# Fitting a nanobody to a heme NO-binding domain

An arginine sits just after the target's first residue, a positive charge beside a largely hydrophobic site. The target is a heme NO-binding domain-containing protein from Arcobacteraceae, and the binder is a nanobody. All structures and binding effects here are computed, not measured.

Target: MRGVIFTEMIEFVEEALGYEVADKMIEKAHLDNGGAFSQGGNYPFDQMVKMLTALSEITGKPPHELLFIFGEHLFSILVKLYGKDIKNAGSALDFIDSVEEYVHVEVKKLYPDADLPKFTTEEKDENHLVLVYESNKKLESFAKGLITACGKFFNEPLNVNDEIINETPHQVRFTITRV

Starting nanobody: QVQLQESGGGLVQAGGSLRLSCAASGNTRFLFEIGWYRQAPGKERELVASIFADGYTDYADSVKGRFTISRDNAKNTVYLQMNSLKPEDTAVYYCAAENFLLLIIFFVTDEDIRYWGQGTQVTVSS

A model of the two together, with the target as the first chain:
């Protein structure tokens, strides 16, 4: 996992909950590096699990709620860096659908044999988008956060329903509807 | 579909300088990190230097103070200025680029989802 994800998580907690909560999270997580992440570094995924577990214990919020909020935060960073490119898609559903197509084209060429998360569009129209997400990590709440923040950025509120449709492999159907 | 074209490699004497260039073309939207990696014979590929869309830079300890990375966003080109070269700097140097959108989507995977160039040989003679 890239260090920028860890540094953004720590900065988000500092901004949203204060430096004291961020310090408690780092202390309680027992991280291998004591929270000394660099943006360009690479770190095991279990270090993120330790941080989320610690934050969940401190805040009393379940990990899936924290993942949703963090998904919203990361989308805000994407907007900060690339907001013009996102807005060029014209609508939230068009942007989200373009991500699926972009992933298929880029990932298939780069890693034809890799075991990467998969996205499949089942349905799309002006007001609905149905995606199937397949991954060995249970991050549907994080994906909902990204999708919800996308709707907010376009000023197009989205209703996002998720349904686990298979356990092995882990598959989640997202039904995304314009409100 | 990003294509990376490296140039500027070659043979140089110890204490000399080289400047590597990496030009990115194709679908360059959401490019976040562009950097240089090197692989010496029998060793693993290692980071040399990278530059990020927010202006952050990262350097390997072994090259700090000798190498400088820079970015020309108008040309989608990253430069590595290599000064005070040592025989230990002998390696194939690879340009690599990371997409932030893919990084967010696949951040939980252990797969390396970067675009890679073909590599350019740098040889530093004693």
């Amino acid at each position: 996992m890239r260090g920028v994800i860890f540094t953004e998580m720590i900065e988000f907690v500092e901004e949203a909950l204060g430096y004291e909560v961020a310090d408690k999270m780092i202390e309680k997580a027992h991280l291998d590096n004591g929270g000394a992440f660099s943006q360009g570094g690479n770190y095991p995924f279990d270090q993120m699990v330790k941080m989320l577990t610690a934050l969940s214990e401190i805040t009393g919020k379940p990990p899936h709620e924290l993942l949703f909020i963090f998904g919203e935060h990361l989308f805000s960073i994407l907007v900060k860096l690339y907001g013009k490119d996102i807005k060029n898609a014209g609508s939230a559903l068009d942007f989200i659908d373009s991500v699926e197509e972009y992933v298929h084209v880029e990932v298939k060429k780069l890693y034809p044999d890799a075991d990467l998360p998969k996205f499949t569009t089942e349905e799309k129209d002006e007001n609905h988008l149905v995606l199937v997400y397949e991954s060995n990590k249970k991050l549907e709440s994080f994906a909902k956060g990204l999708i919800t923040a996308c709707g907010k950025f376009f000023n197009e509120p989205l209703n996002v329903n998720d349904e686990i449709i298979n356990e092995t492999p882990h598959q989640v159907r997202f039904t995304i509807t314009r409100v | 579909q990003v294509q990376l074209q490296e140039s500027g490699g070659g043979l140089v004497q110890a204490g000399g300088s080289l400047r590597l260039s990496c030009a990115a073309s194709g679908n360059t939207r959401f490019l976040f990190e562009i950097g240089w990696y090197r692989q010496a014979p029998g060793k693993e590929r290692e980071l040399v230097a990278s530059i990020f869309a927010d202006g952050y830079t990262d350097y390997a300890d072994s090259v700090k103070g000798r190498f400088t990375i820079s970015r020309d966003n108008a040309k989608n080109t990253v430069y590595l200025q290599m000064n005070s070269l040592k025989p230990e700097d002998t390696a194939v140097y690879y340009c690599a680029a990371e997409n932030f959108l893919l990084l967010i989507i696949f951040f939980v995977t252990d797969e390396d989802i970067r675009y890679w160039g073909q590599g350019t040989q740098v040889t530093v003679s004693s």

Numbering runs sequentially along each chain, not by an antibody scheme. The nanobody's long CDR3 lays hydrophobic residues against the target's helices and loops, with Glu33 and Glu98 forming salt bridges to that arginine, Arg2. Each variant is built from the parent sequence, the best design so far.

## 1. F100Y and L103V

Against the starting design, F100Y with L103V is predicted to leave binding about unchanged. Tyr100 covers the target's Ile77, Leu78 and Tyr82 just as phenylalanine does. The shorter Val103 loses the target's Val4 but keeps Arg2 and Ile5. Neither edit is kept.

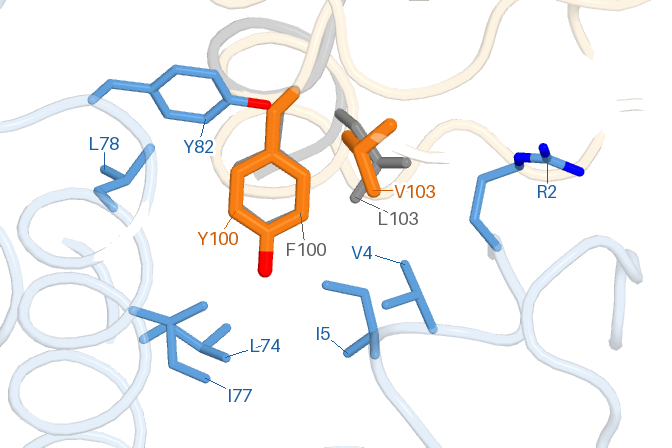
F100Y and L103V near the target's Arg2, Ile5, Leu78 and Tyr82, with old side chains gray, new ones orange and target residues blue. Only one of the repeated predictions is pictured each time, with dashes for its possible hydrogen bonds; the text goes by what most predictions agree on, which may be fewer bonds.

## 2. I113L and R114F

With I113L and R114F, predicted binding gets better. Arg114 holds a positive charge close to the target's Arg2, whereas Phe114 packs against it. Replacing repulsion with packing is a plausible explanation, though the edits are not tested separately. Leu113 still rests on the target's Tyr111, without the earlier backbone hydrogen bond. Both edits enter the parent sequence.

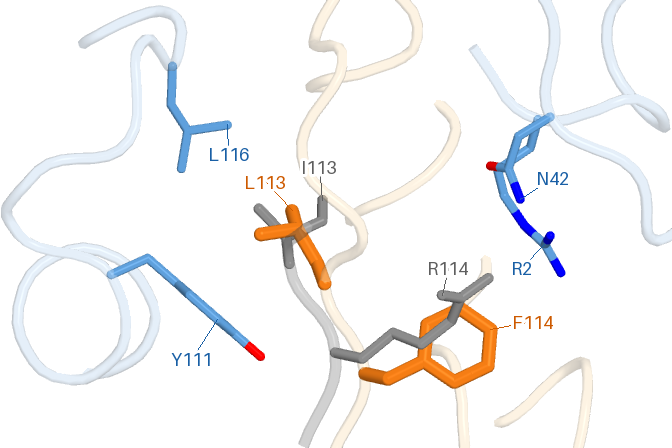
R114F and I113L with the target's Arg2, Tyr111 and Leu116.

## 3. D54Y and Y115H

The affinity of the D54Y, Y115H variant is estimated to be lower than that of the parent sequence, which stays. Tyr54 keeps a hydrogen bond to the target's Gln39 and adds packing on Gln39 and Leu81, while His115 still touches the target's Leu110. These contacts don't explain the drop, although elsewhere the binder's Phe52 loses the target's Gly40.

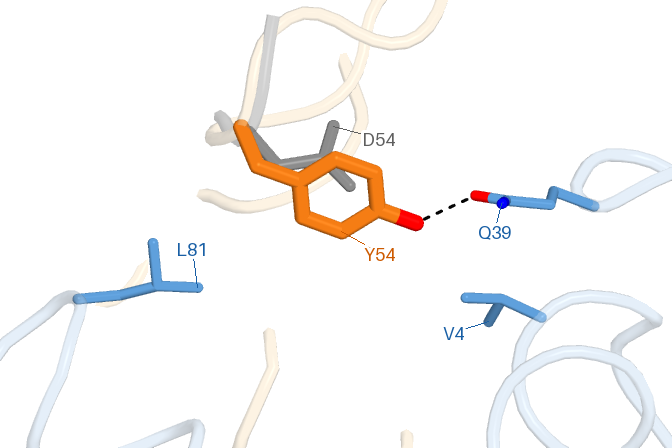
D54Y with the target's Val4, Gln39 and Leu81.

## 4. L103I and E111D

Built with L103I and E111D, this variant is modelled as neither a stronger nor a weaker binder. Ile103 keeps the target's Arg2 and Ile5 and gives up Val4, which the binder's Phe100 picks up. Glu111 has no steady partner, and Asp111 only grazes the target's Ala114. The parent sequence stands.

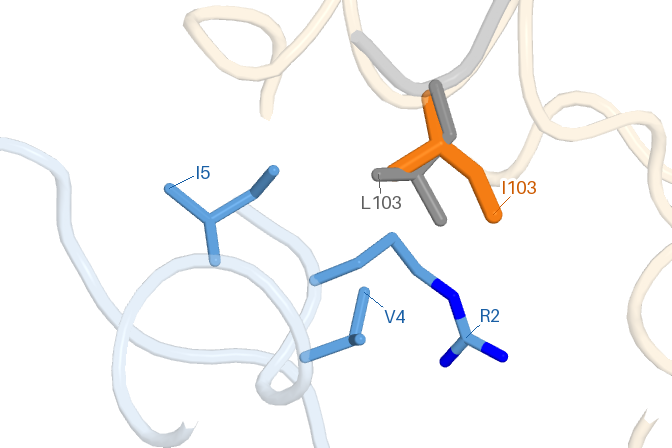
L103I with the target's Arg2, Val4 and Ile5.

## 5. L103I, F107M and E111D

In the presence of L103I, F107M and E111D, computed binding appears unaffected, and nothing is carried forward. Only F107M separates this variant from the previous one. Flexible, nonpolar Met107 reaches the same target residues as phenylalanine (Met1, Ile5, Leu139 and Phe142), suggesting that this pocket does not require a ring.

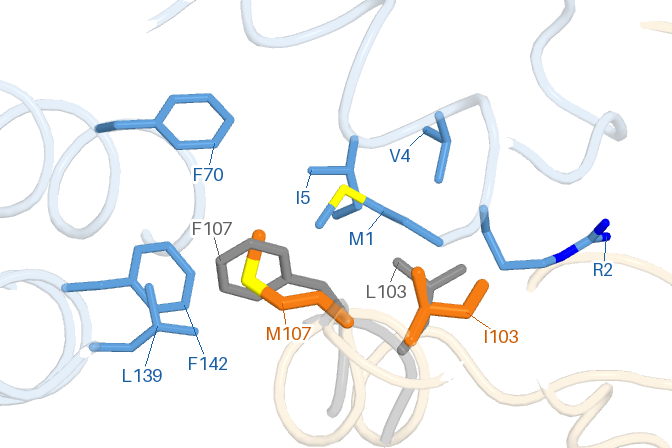
F107M and L103I with the target's Met1, Ile5, Leu139 and Phe142.

## 6. R29K, L101P and L102Y

Per the model, combining R29K, L101P and L102Y probably impairs recognition of the target. Lys29 stays on the target's Asp85, but Pro101 loses leucine's contact with Val99. The binder's new Tyr102 leaves the target's Val103 for Leu78, Phe95 and Val99, and the pose shifts. A backbone-constraining proline beside a bulkier ring may not suit this loop. The edits are dropped.

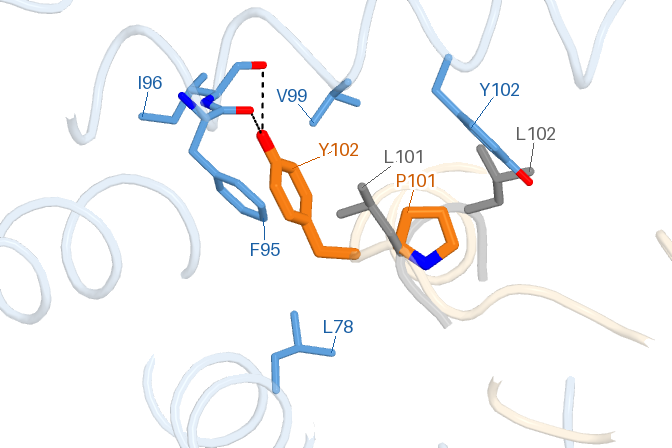
L102Y and L101P near the target's Leu78, Phe95 and Val99, with the old binder laid onto the new pose.

## 7. D54V, Y56F and F114I

Together, D54V, Y56F and F114I are predicted to make a far poorer binder, so the parent sequence stays. Val54 touches the target's Leu81, but its side chain cannot replace aspartate's hydrogen bond to Gln39, on which Phe56 still packs. Ile114 makes a backbone hydrogen bond to the target's Tyr111 but leaves Arg2. Either loss could contribute.

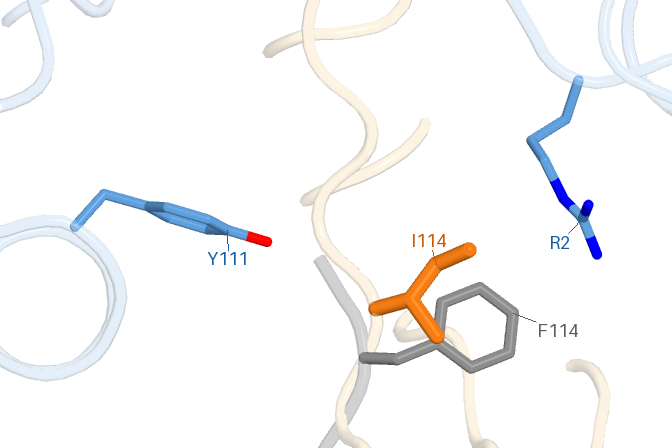
F114I with the target's Arg2 and Tyr111.

## 8. F100L, L101A and I104G

When it comes to F100L, L101A and I104G, modelled binding gets much worse. The pose shifts, moving residue 100 from the target's Ile77, Leu78 and Tyr82 to its Tyr102 and Val103. Ala101 loses the target's Val99, and Gly104 loses Leu74. Removing so much hydrophobic bulk probably unseats CDR3. None of the edits is kept.

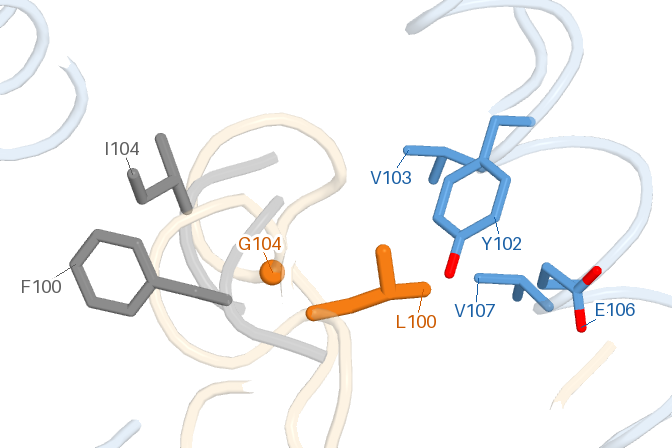
F100L and I104G near the target's Tyr102, Val103 and Val107, with the old binder laid onto the new pose.

## 9. F30S, E98I and D110N

With F30S, E98I and D110N, estimated affinity falls below that of the parent sequence, which is retained. Phe30 spans the target's Leu78, Tyr82, Asp85 and Phe95, while little Ser30 only brushes Tyr82. Uncharged Ile98 forfeits the salt bridge to the target's Arg2, and the pose shifts. Asn110's new contact with the target's Met1 apparently cannot compensate.

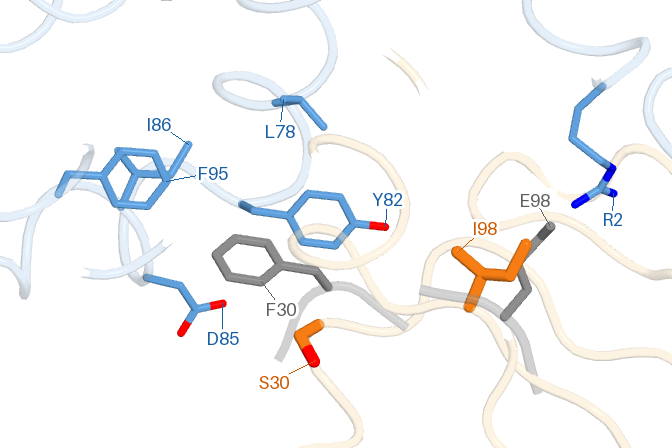
F30S and E98I with the target's Arg2, Tyr82, Asp85 and Phe95.

## 10. D58E, L103I and D112P

The variant carrying D58E, L103I and D112P is predicted to be the stronger binder. Asp58 has no steady contact, but the longer Glu58 hydrogen-bonds to the target's backbone at Gln39 and Gly40. Asp112 hardly meets the target's Tyr111, whereas Pro112 makes a backbone hydrogen bond to it and packs on Arg2 and Asn42. Ile103 again keeps the target's Arg2 and Ile5. Since L103I appears in earlier neutral variants, the other edits are likelier contributors. All three join the parent sequence.

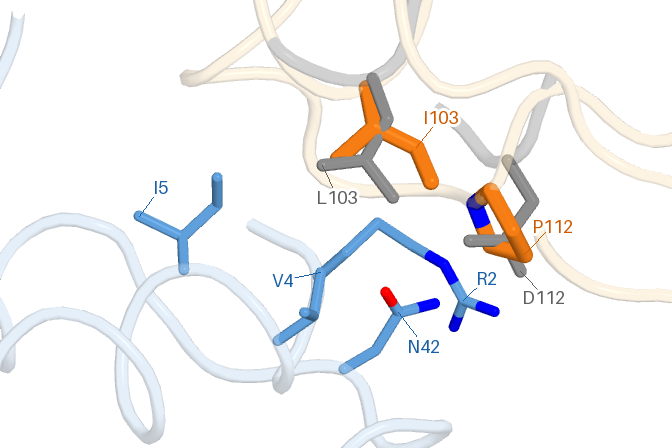
L103I and D112P with the target's Arg2, Ile5 and Asn42.

## 11. F30L, F32L and L113R

With F30L, F32L and L113R present, computed binding appears sharply diminished. Leu30 keeps the target's Tyr82 but loses Asp85, Ile86 and Phe95. Leu32 loses the target's Leu81 and only skims Val4 and Tyr82, while Arg113 still packs on Tyr111. Leucine is hydrophobic, but it may lack the breadth of the CDR1 rings. The parent sequence is unchanged.

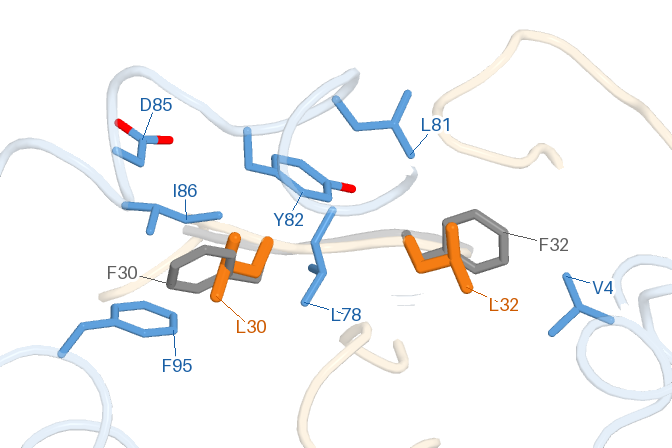
F30L and F32L with the target's Val4, Leu81, Tyr82 and Phe95.

## 12. I104V, F107W and F114L

The model suggests that I104V, F107W and F114L together weaken recognition, and they are set aside. Val104 loses the target's Leu78, and Leu114 makes only glancing contact with Arg2. Trp107 extends to the target's Leu67 and Phe70, but that reach either fits poorly or fails to offset the losses.

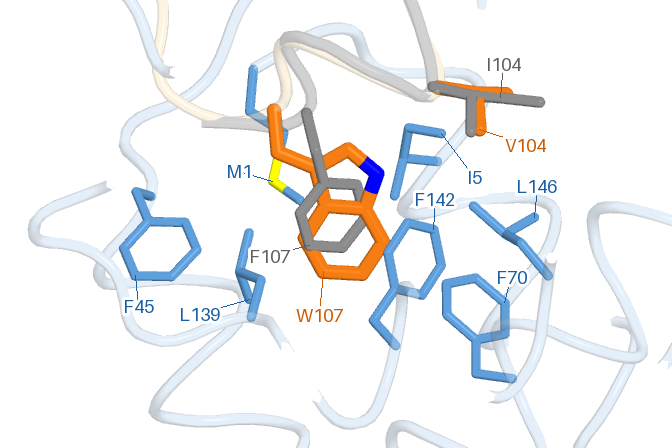
F107W and I104V with the target's Ile5, Phe70, Phe142 and Leu146.

## 13. N99S, F100L and V108G

Against the parent sequence, N99S, F100L and V108G are predicted to leave binding about the same, and are not adopted. Ser99 preserves the hydrogen bond to the target's Tyr102, though not the packing. Leu100 holds the target's Leu78 and Tyr82 but loses Val4 and Ile77, so F100L need not be costly in every setting. Gly108 largely releases the target's Phe45, Lys137 and Leu139, while the binder's Phe107 gains Phe45, Met48 and Leu67, perhaps compensating.

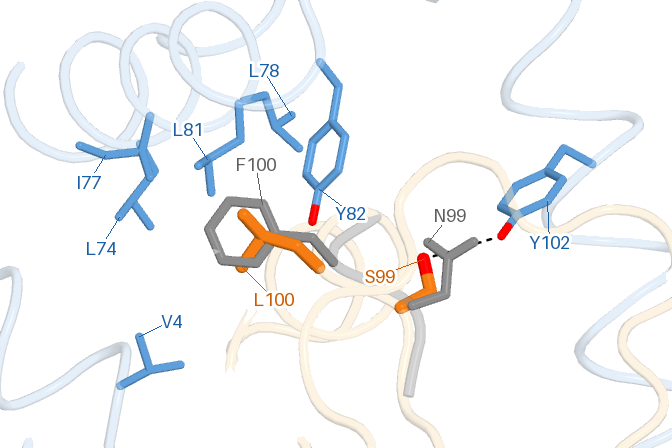
F100L and N99S with the target's Leu78, Tyr82 and Tyr102.

## 14. N99S, F107M and V108S

For N99S, F107M and V108S, modelled binding gets better. Ser99 again hydrogen-bonds to the target's Tyr102, which the binder's Leu101 now also touches. Met107 retains phenylalanine's partners, and Ser108 keeps the target's Phe45 and Lys137 but loses Leu139. A small polar residue may suit the lysine's neighborhood, but the contacts don't clearly explain the gain. All three edits pass into the parent sequence.

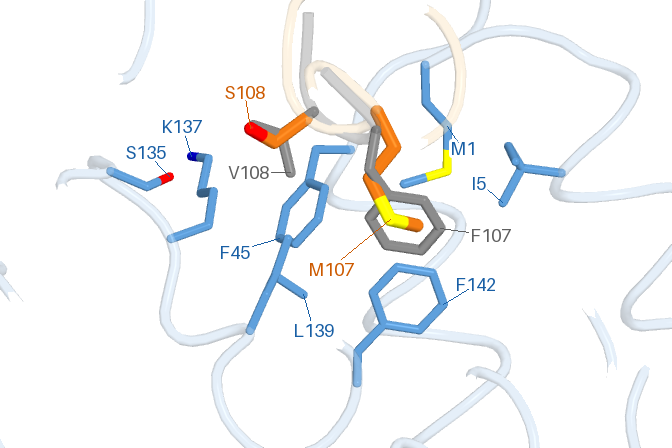
F107M and V108S with the target's Phe45, Lys137, Leu139 and Phe142.

## 15. F30S, F100M and F106I

The F30S, F100M, F106I variant's affinity is estimated to be far below that of the parent sequence, which stays. Ser30 makes a backbone hydrogen bond to the target's Tyr82 but loses its Asp85 and Tyr102. Met100 gives up the target's Ile77, and Ile106 keeps Leu116 while losing Val103, Val107 and Pro117. Removing these rings together probably thins the packing too much.

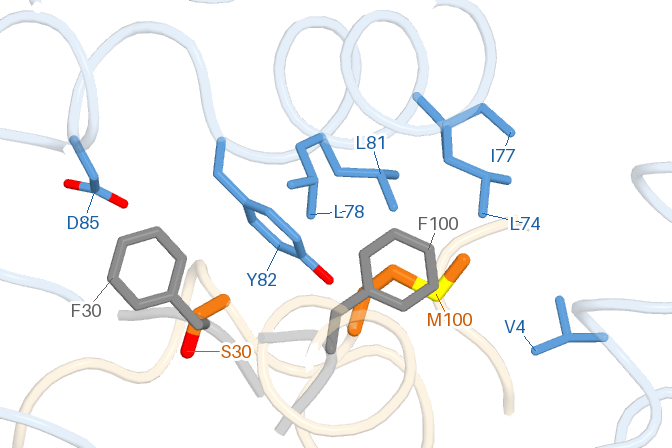
F100M and F30S with the target's Ile77, Leu78, Tyr82 and Asp85.

## 16. N27E, L101A and F114G

Built with N27E, L101A and F114G, this variant is predicted to be much the weaker binder. Asn27 hydrogen-bonds to the target's Glu106, whereas Glu27 has no steady contact, perhaps because the like charges repel. Ala101 loses the target's Leu78 and Tyr102. Gly114 keeps the backbone hydrogen bond to the target's Tyr111 but has no side chain to lay on Arg2. The edits are discarded.

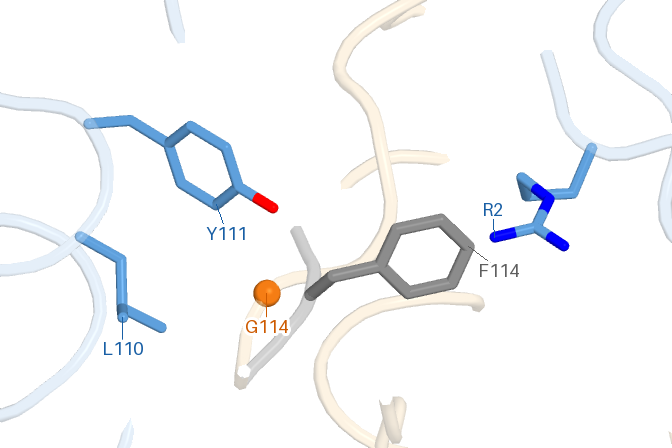
F114G with the target's Arg2, Leu110 and Tyr111.

## What this target wants

The best design overall is variant 14, predicted to bind far better than the start, with a confidently modelled interface. It carries D58E, N99S, L103I, F107M, V108S, D112P, I113L and R114F.

Final nanobody: QVQLQESGGGLVQAGGSLRLSCAASGNTRFLFEIGWYRQAPGKERELVASIFADGYTEYADSVKGRFTISRDNAKNTVYLQMNSLKPEDTAVYYCAAESFLLIIIFMSTDEPLFYWGQGTQVTVSS

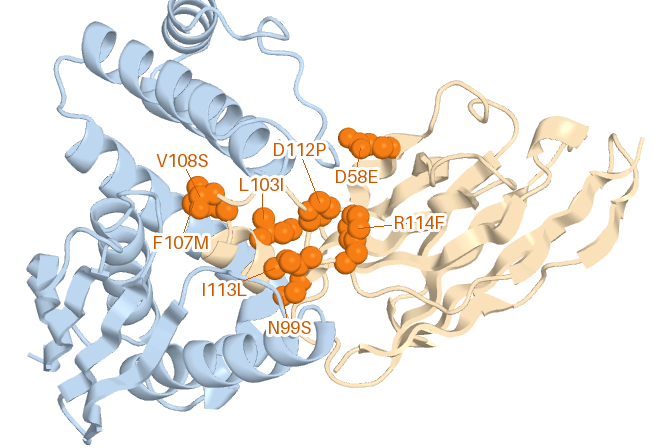
The final complex, with the target pale blue, the binder pale orange and side chains that differ from the start as orange spheres.

Because the edits come in groups, preferences at single positions are inferences. The predictions favor a substantial hydrophobic CDR3, with Leu101 on the target's Leu78, Ile104 against Phe142 and Leu146, and Phe106 over Val103 and Pro117. Binder positions 100, 103 and 107 accept several largely nonpolar side chains, and serine serves at 99 and 108. In CDR1, the predictions favor rings at 30 and 32, beside the target's Tyr82 and Leu81.

Around the target's Arg2, they favor the binder's Glu33 and Glu98 for charge pairing, with Pro112 and Phe114 for packing. Around the target's Gln39, they favor the hydrogen bonds of Asp54 and Glu58. They point away from like charges beside the target's Arg2 or Glu106, and from shrinking the binder's Phe30, Leu101, Ile104 or Phe114, since every variant that does so is predicted to bind less well.